# Antibody replacements at a helical site on a DUF4180 protein

The site on this target, a DUF4180 domain-containing protein from Saccharospirillum, posed a problem of mixed chemistry. Its helices placed methionine, valine and tyrosine among amides and charged groups, so an antibody Fv had to cover nonpolar surface while accommodating polar neighbours. Every gain, loss or lack of change described here was a computational estimate, as was every structure, and none was measured.

Target sequence: MKQHTQLASDLIGRAMEHGYLLLDETELPAEFFNLSTGLAGEVMQKFVNYQLPLAIVVRAPSDHGDRFAELVHEHQRHPMIRFFADAESANVWLDSSR

Starting Fv: VH: EVQLQESGPGLVKPSETLSLTCTVSGFSLTEYDISWVRQPPGKGLEWLGVMLASDYQAYNSVFKSRLTISKDNSKNQVSLKLSSVTAADTAVYYCARLDGDLDSFAYWGQGTLVTVSS VL: DIVLTQSPDSLAVSLGERATINCRASESLVLYGFHFEHWFQQKPGQPPKLLIYRKSNRASGIPDRFSGSGSRTDFTLTISSLQAEDVAVYYCHQNVIVPTTFGGGTKVEIK

A model of the two together, with the target as the first chain:
């Protein structure tokens, strides 16, 4: 099993326990934030696939580069996957998504 | 060396519970997801649900009220139970392994026909 | 649910000629730059066999006369030179969103 598949599988398992997942950026490997690796896409597509809400706390998206900041902007109103500057705002959205 | 094999009764009476087992070898159920897919005679393929490596399930909403998928990792078995069956549930039932690097089903069991008849 | 519509329902092709099967999805099958459309071959009494995964990649052991192509919603399976052993029903499949769904099938026969 590839390492990307293992990470996606582990995160889906955690999300299934509660019906959603809240992550801090420090819980994700650097490869997630480098979009050319494909890791972010593999993780995020699984959450779309199983229709599980995913909230990721990212304090300064531009610190991960312009491509990642663009991804964050594109997900501002996404029904399943969103990024937040802090855990409080993430939990507000996750509570409304249940 | 990867193998999946379905087993169970070939005949089930209406209103009873259809019960099948998928026995796997050559891989661990803690690493791979197993789906159940069925095919009514002369018709196409219907995905029923999945048992995830993480022990959680997802079900096709059409079947969710009647369908239970479970597994026993130590016995290499994934089980399917479909309650309150009718003639419409007559089909060949397959288990299939999702390969994450393909995002598709590269390994299937041979299938088992279940006929619902009085 | 994503509906996959295959055409034609059946197709008769002479040995050595090209067979073309189409699949149209009710929603895009591209997500985060990845394609989630697949093709299966099924012969009588056998389980489905994976031919093409993620639009255009041949599965292990599949002859190069089989190829897949497409866009976000419109997909094609091509058999460049039909052989006798290619007589089967072909299904397109999506794994973008559960429930994962299949097309209605295309039966390919020798003319």
């Amino acid at each position: 099993m590839k390492q990307h598949t293992q990470l996606a599988s582990d995160l889906i398992g955690r999300a299934m326990e509660h019906g959603y997942l809240l992550l801090d950026e420090t819980e994700l490997p650097a490869e997630f934030f480098n979009l050319s690796t494909g890791l972010a896409g593999e993780v995020m597509q699984k959450f779309v696939n199983y229709q599980l809400p995913l909230a990721i706390v990212v304090r300064a998206p531009s610190d991960h580069g312009d491509r990642f900041a663009e991804l964050v902007h594109e997900h501002q109103r996404h029904p399943m996957i969103r990024f937040f500057a802090d855990a409080e705002s993430a939990n507000v959205w996750l509570d409304s998504s249940r | 060396e990867v193998q999946l094999q379905e087993s169970g009764p070939g005949l089930v009476k209406p209103s009873e519970t259809l019960s099948l087992t998928c026995t796997v070898s050559g891989f661990s159920l803690t690493e791979y997801d197993i789906s159940w897919v069925r095919q009514p005679p002369g018709k196409g393929l219907e995905w029923l649900g999945v048992m995830l490596a993480s022990d959680y399930q997802a079900y096709n909403s059409v079947f969710k009220s009647r369908l239970t998928i479970s597994k026993d990792n130590s016995k290499n078995q994934v089980s399917l139970k479909l309650s309150s069956v009718t003639a419409a549930d007559t089909a060949v039932y397959y288990c299939a392994r999702l390969d994450g690097d393909l995002d598709s089903f590269a390994y299937w069991g041979q299938g088992t026909l279940v006929t619902v008849s009085s | 649910d994503i509906v996959l519509t295959q055409s034609p329902d059946s197709l008769a092709v002479s040995l050595g000629e090209r067979a073309t099967i189409n699949c149209r999805a009710s929603e895009s099958l591209v997500l985060y730059g990845f394609h989630f459309e697949h093709w299966f071959q099924q012969k009588p009494g056998q389980p489905p066999k994976l031919l093409i995964y993620r639009k255009s990649n041949r599965a292990s052991g599949i002859p190069d006369r089989f190829s897949g192509s497409g866009s976000r919603t419109d997909f094609t399976l091509t058999i460049s030179s039909l052989q006798a052993e290619d007589v089967a029903v072909y299904y397109c499949h999506q794994n973008v969103i559960v429930p994962t769904t299949f097309g209605g099938g295309t039966k390919v026969e020798i003319k």

Numbering runs sequentially along each chain, and antibody residues are marked heavy or light. Each mutant was made from, and compared with, the best design so far, called the reference.

## 1. Heavy 52, light 32 and 98

Replacing L with V at heavy position 52, Y with T at light 32 and V with Q at light 98 gave a much weaker expected binder. No reliable pose emerged. Light Y32 had contacted target G41, M44, Q45 and I81 and hydrogen-bonded to H75, a span probably beyond threonine, though the other replacements also altered packing residues.

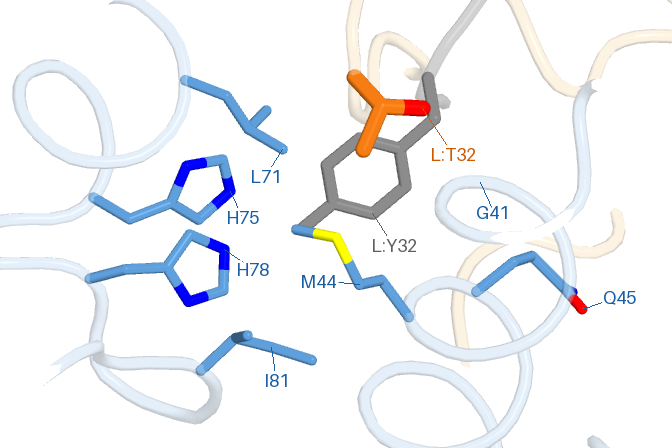
Y (gray) to T (orange) at light position 32, with target residues including M44, Q45 and H75 in blue. Dashes in these pictures mark polar contacts in a single prediction; the text counts only contacts that most of the models share.

## 2. Heavy 31

With E to L at heavy position 31, expected binding stayed about the same. Glutamate had no lasting target contact and leucine only grazed target Q6, suggesting a peripheral position.

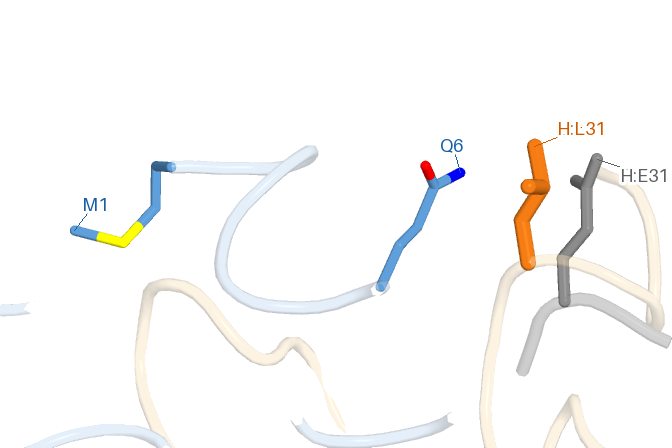
E to L at heavy position 31, with target M1 and Q6.

## 3. Heavy 103

The mutant with D to V at heavy position 103 was expected to be a weaker binder. Aspartate had formed a salt bridge with target K46. Valine could not pair with that charge, a plausible cause, although the mutant's pose was uncertain.

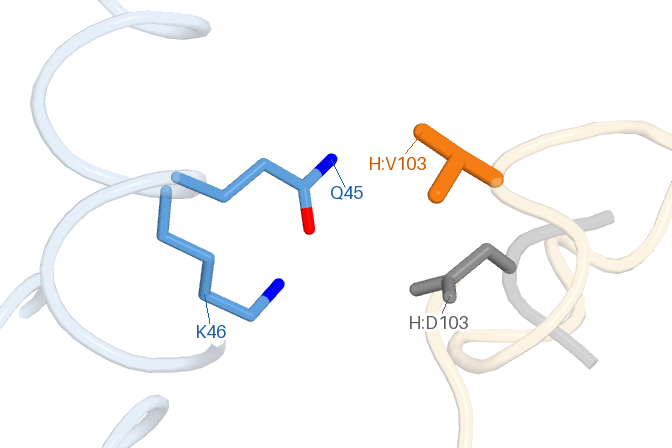
D to V at heavy position 103, with target Q45 and K46.

## 4. Heavy 54, light 32 and 36

Together, S to F at heavy position 54, Y to S at light 32 and F to L at light 36 were expected to make a far weaker binder. It could not be placed reliably. Two rings that had rested on target Q45 were gone, and bulk was added near target G13, but the individual effects were inseparable.

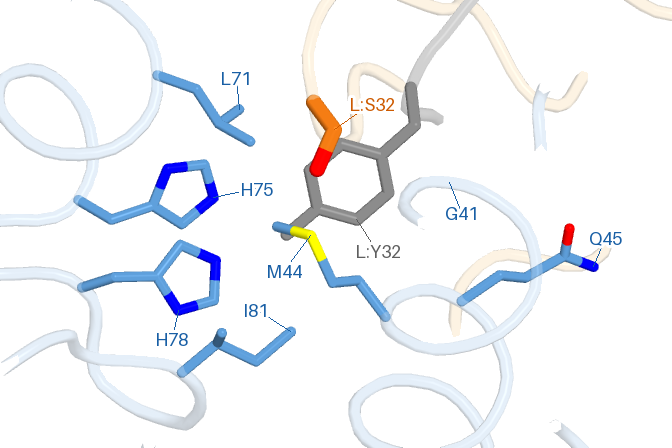
Y to S at light position 32, with target residues including M44, Q45 and H75.

## 5. Heavy 57

Changing Q to A at heavy position 57 was expected to give a stronger binder, which became the reference. Both side chains merely brushed target M16, so the contacts did not explain the gain.

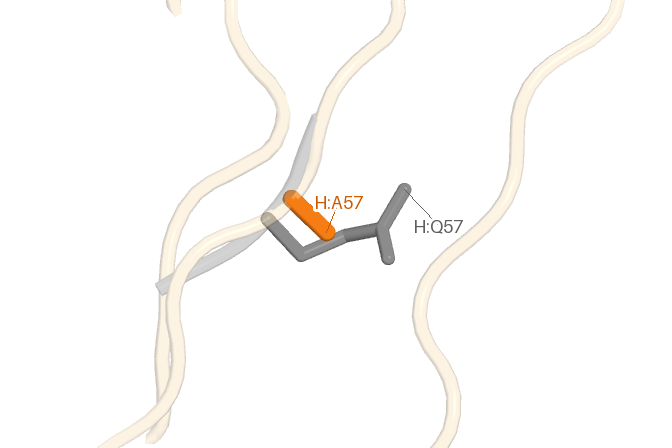
Q to A at heavy position 57, with no target residue near enough to draw.

## 6. Heavy 52, light 31 and 97

This mutant combined L to M at heavy position 52, L to Q at light 31 and I to S at light 97, and was expected to be a much weaker binder. Methionine still covered target M16 and Y50, but light 31 lost its packing with target V48, and light 97 with target Q51. The heavy D103 salt bridge also disappeared. Thinner nonpolar coverage may have contributed.

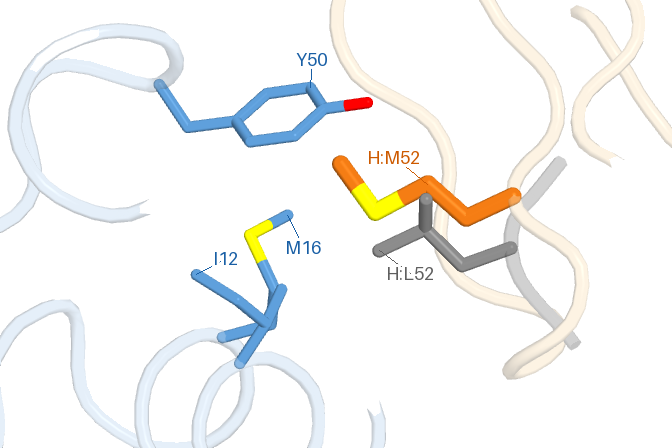
L to M at heavy position 52, with target I12, M16 and Y50.

## 7. Heavy 50, light 34 and 97

From V to R at heavy position 50, F to N at light 34 and I to S at light 97, a far weaker binder was expected. Asparagine traded packing against target G41 for a hydrogen bond to Q45, while arginine and serine made only glancing contacts. Heavy D103 lost its salt bridge and light V98 its packing with target Y50, losses the new bond apparently could not offset.

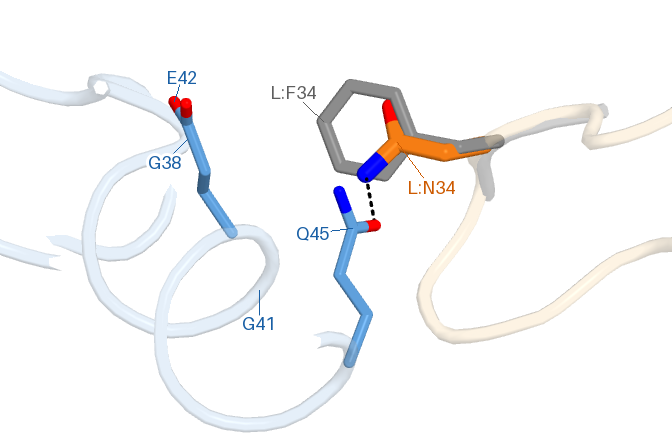
F to N at light position 34, with target G38, G41, E42 and Q45.

## 8. Heavy 33 and 58, light 96

The replacements D to N at heavy position 33, A to D at heavy 58 and V to S at light 96 yielded a much weaker expected binder. Its pose was unresolved. Heavy A58 had lain against target Y50, where burying a carboxylate might have been costly.

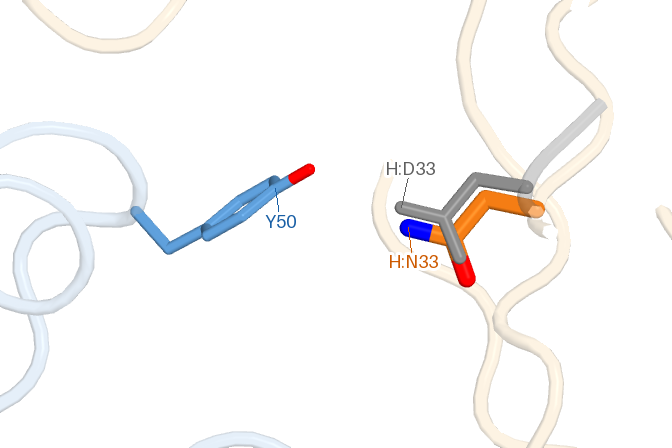
D to N at heavy position 33, with target Y50 and the mutant laid onto the reference pose.

## 9. Heavy 56 and 98

With Y to V at heavy position 56 and L to D at heavy 98, the mutant was expected to be a far weaker binder. Tyrosine had covered target M16 and E17, whereas valine met G13 and M16. The new aspartate paired with target K46 as heavy D103 let go, so one salt bridge merely replaced another. Heavy L52 also shifted from target M16 to I12.

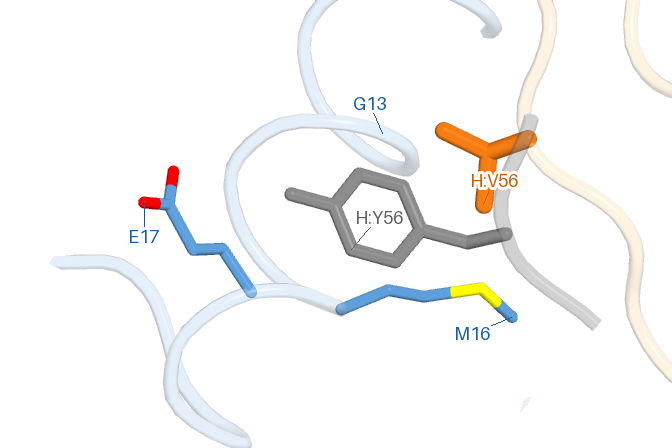
Y to V at heavy position 56, with target G13, M16 and E17.

## 10. Light 36 and 97

Pairing F to L at light position 36 with I to T at light 97 left expected binding essentially unchanged, and the reference stayed. Leucine gave up most contact with target Q45, which gained a hydrogen bond from heavy D103. Threonine replaced packing with hydrogen bonds to target Q51 and the N49 backbone. These changes may have balanced.

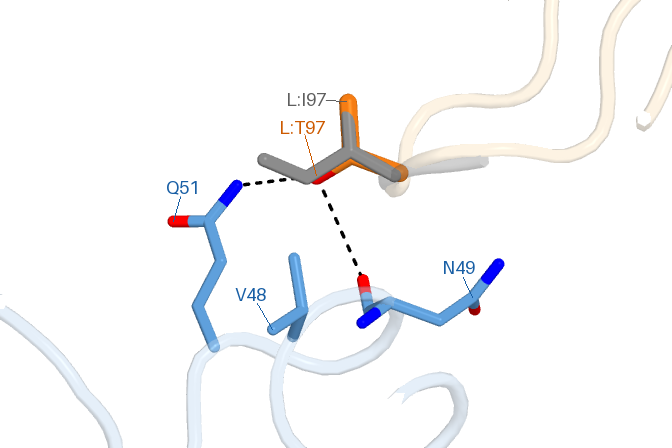
I to T at light position 97, with target V48, N49 and Q51.

## 11. Heavy 58 and 100

The mutant carrying A to I at heavy position 58 and G to W at heavy 100 was expected to be a stronger binder, and both replacements were kept. Isoleucine reached target M16 as well as Y50. Where glycine had scarcely met target T5, tryptophan spread across T5, A8, S9 and K46. Either larger side chain could have helped by burying more surface.

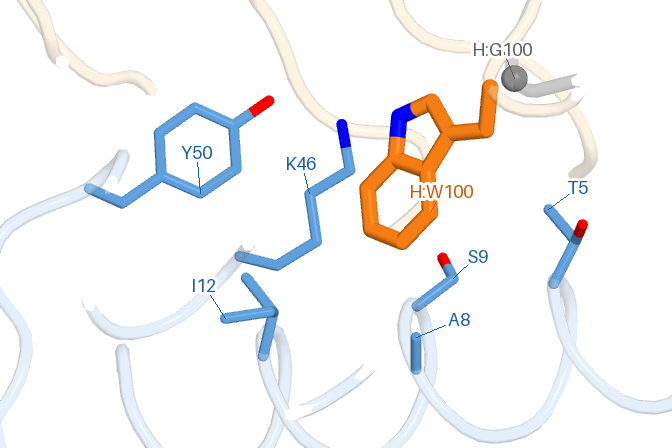
G to W at heavy position 100, with target residues including T5, A8, S9 and K46.

## 12. Heavy 31, light 34 and 100

Combining E to D at heavy position 31, F to K at light 34 and T to F at light 100 produced a stronger expected binder and a new reference. Light 100, previously without a stable contact, now set a ring against target Y50. Lysine exchanged packing with target G41 and E42 for a hydrogen bond to Q45, while heavy 31 stayed peripheral. Heavy D103 also bonded to target Q45, and bonding to target N49 passed from light N95 to V96. No replacement could be credited alone.

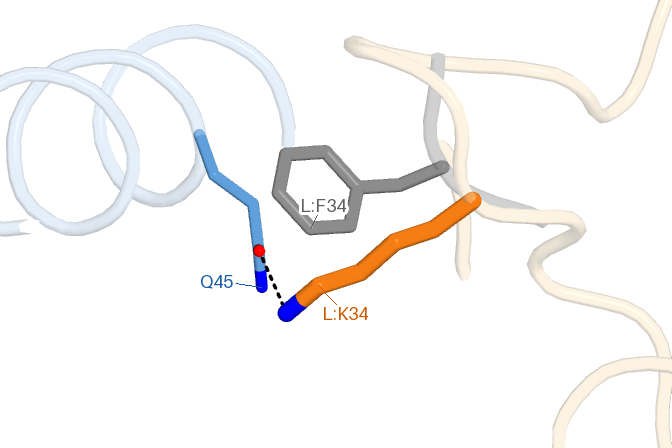
F to K at light position 34, with target Q45 and the old binder laid onto the new pose.

## 13. Heavy 103, light 100

After D to H at heavy position 103 and F to N at light 100, a weaker binder was expected. Heavy 103 and light K34 both lost their hydrogen bonds to target Q45, and asparagine did not maintain the ring's contact with target Y50. Either the polar or the aromatic loss could have mattered.

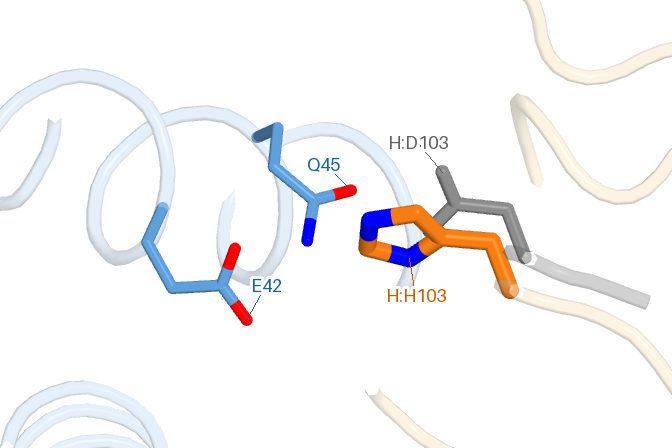
D to H at heavy position 103, with target E42 and Q45.

## 14. Heavy 58, light 34

Changing I to E at heavy position 58 and K to T at light 34 was expected to make a much weaker binder. Glutamate still lay against target M16 and Y50, probably an unfavorable setting for a charge. Threonine lost the bond to target Q45, and heavy D33 its bond to target Y50.

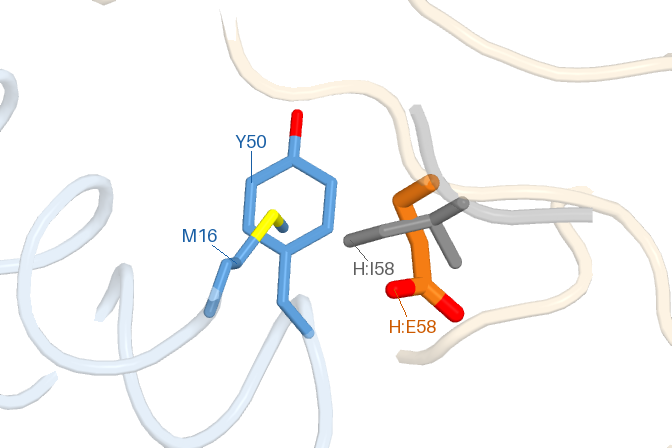
I to E at heavy position 58, with target M16 and Y50.

## 15. Heavy 52

On its own, L to F at heavy position 52 gave a weaker expected binder. The ring added target I12 to the contacts with M16 and Y50, but the hydrogen bond from heavy D33 to target Y50 vanished. The extra bulk may have disturbed that neighbouring interaction.

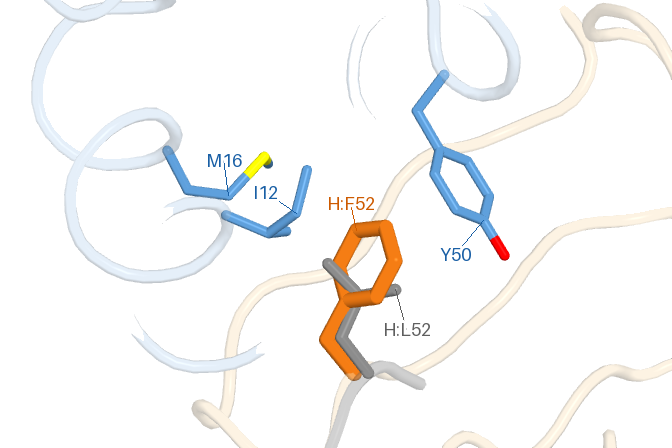
L to F at heavy position 52, with target I12, M16 and Y50.

## 16. Heavy 100, light 96 and 98

With W to K at heavy position 100, V to S at light 96 and V to L at light 98, a far weaker binder was expected. Of tryptophan's partners, lysine retained only target T5. Heavy D103 lost its bond to target Q45, and light F100 its packing with target Y50. The backbone bonds to target N49 survived but were apparently insufficient.

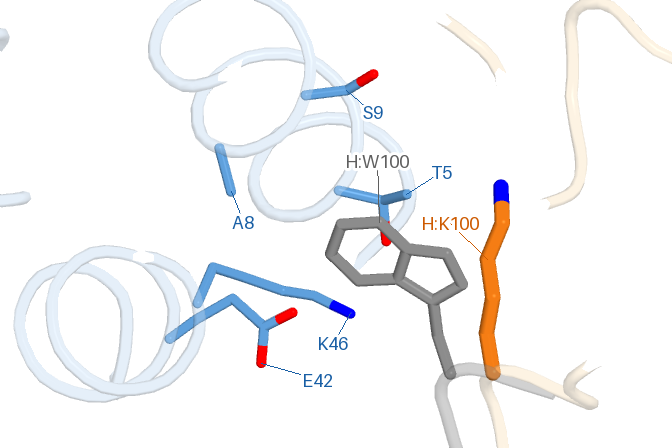
W to K at heavy position 100, with target T5, A8, S9, E42 and K46.

## 17. Light 31, 95 and 100

The mutant with L to F at light position 31, N to L at light 95 and F to R at light 100 was expected to be a much weaker binder. Light 31 still covered target Q45 and V48, and the light 95 backbone bonded to target N49. Arginine also bonded to N49 but gave up packing with target Y50, perhaps a poor trade. Heavy W100 moved off target A8 and E42 and onto Y50.

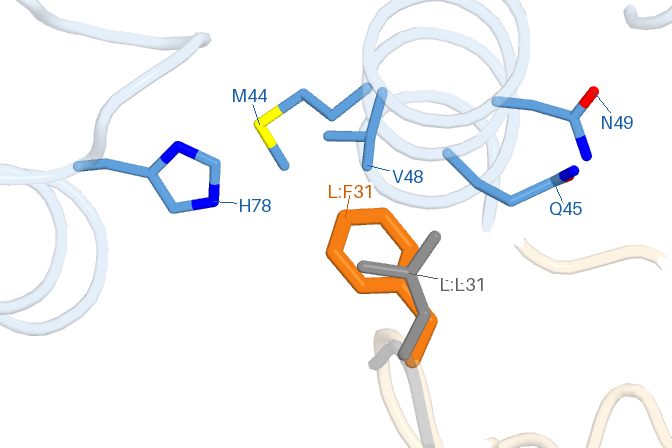
L to F at light position 31, with target residues including Q45, V48 and N49.

## What the predictions favored

Mutant 12 was the best overall and was expected to be a far stronger binder than the start. It carried heavy D31, A57, I58 and W100 with light K34 and F100.

Final Fv: VH: EVQLQESGPGLVKPSETLSLTCTVSGFSLTDYDISWVRQPPGKGLEWLGVMLASDYAIYNSVFKSRLTISKDNSKNQVSLKLSSVTAADTAVYYCARLDWDLDSFAYWGQGTLVTVSS VL: DIVLTQSPDSLAVSLGERATINCRASESLVLYGKHFEHWFQQKPGQPPKLLIYRKSNRASGIPDRFSGSGSRTDFTLTISSLQAEDVAVYYCHQNVIVPFTFGGGTKVEIK

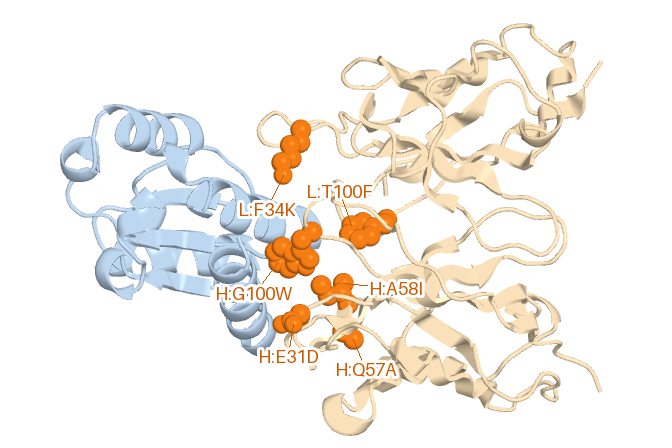
The final complex, with the target pale blue, the binder pale orange and side chains differing from the start as orange spheres.

The predictions favored nonpolar cover around target M16 and Y50: aliphatic side chains at heavy 52 and 58 and rings at heavy 56 and light 100, with heavy D33 hydrogen-bonding to Y50. Large aromatics extended the interface, heavy W100 over target T5, A8, S9 and K46, and light Y32 against target M44, Q45 and H75. Light L31 and I97 covered target V48. The preferred polar partners were heavy D103 and light K34 for target Q45, and the light 96 and 98 backbone for target N49.

Single replacements argued against valine at heavy 103 and phenylalanine at heavy 52, and for alanine at heavy 57. Less certainly, because they came only in combinations, the predictions disfavored acids at heavy 58, small residues at light 32, serine at light 97, and removal of the rings at heavy 56, heavy 100 or light 100.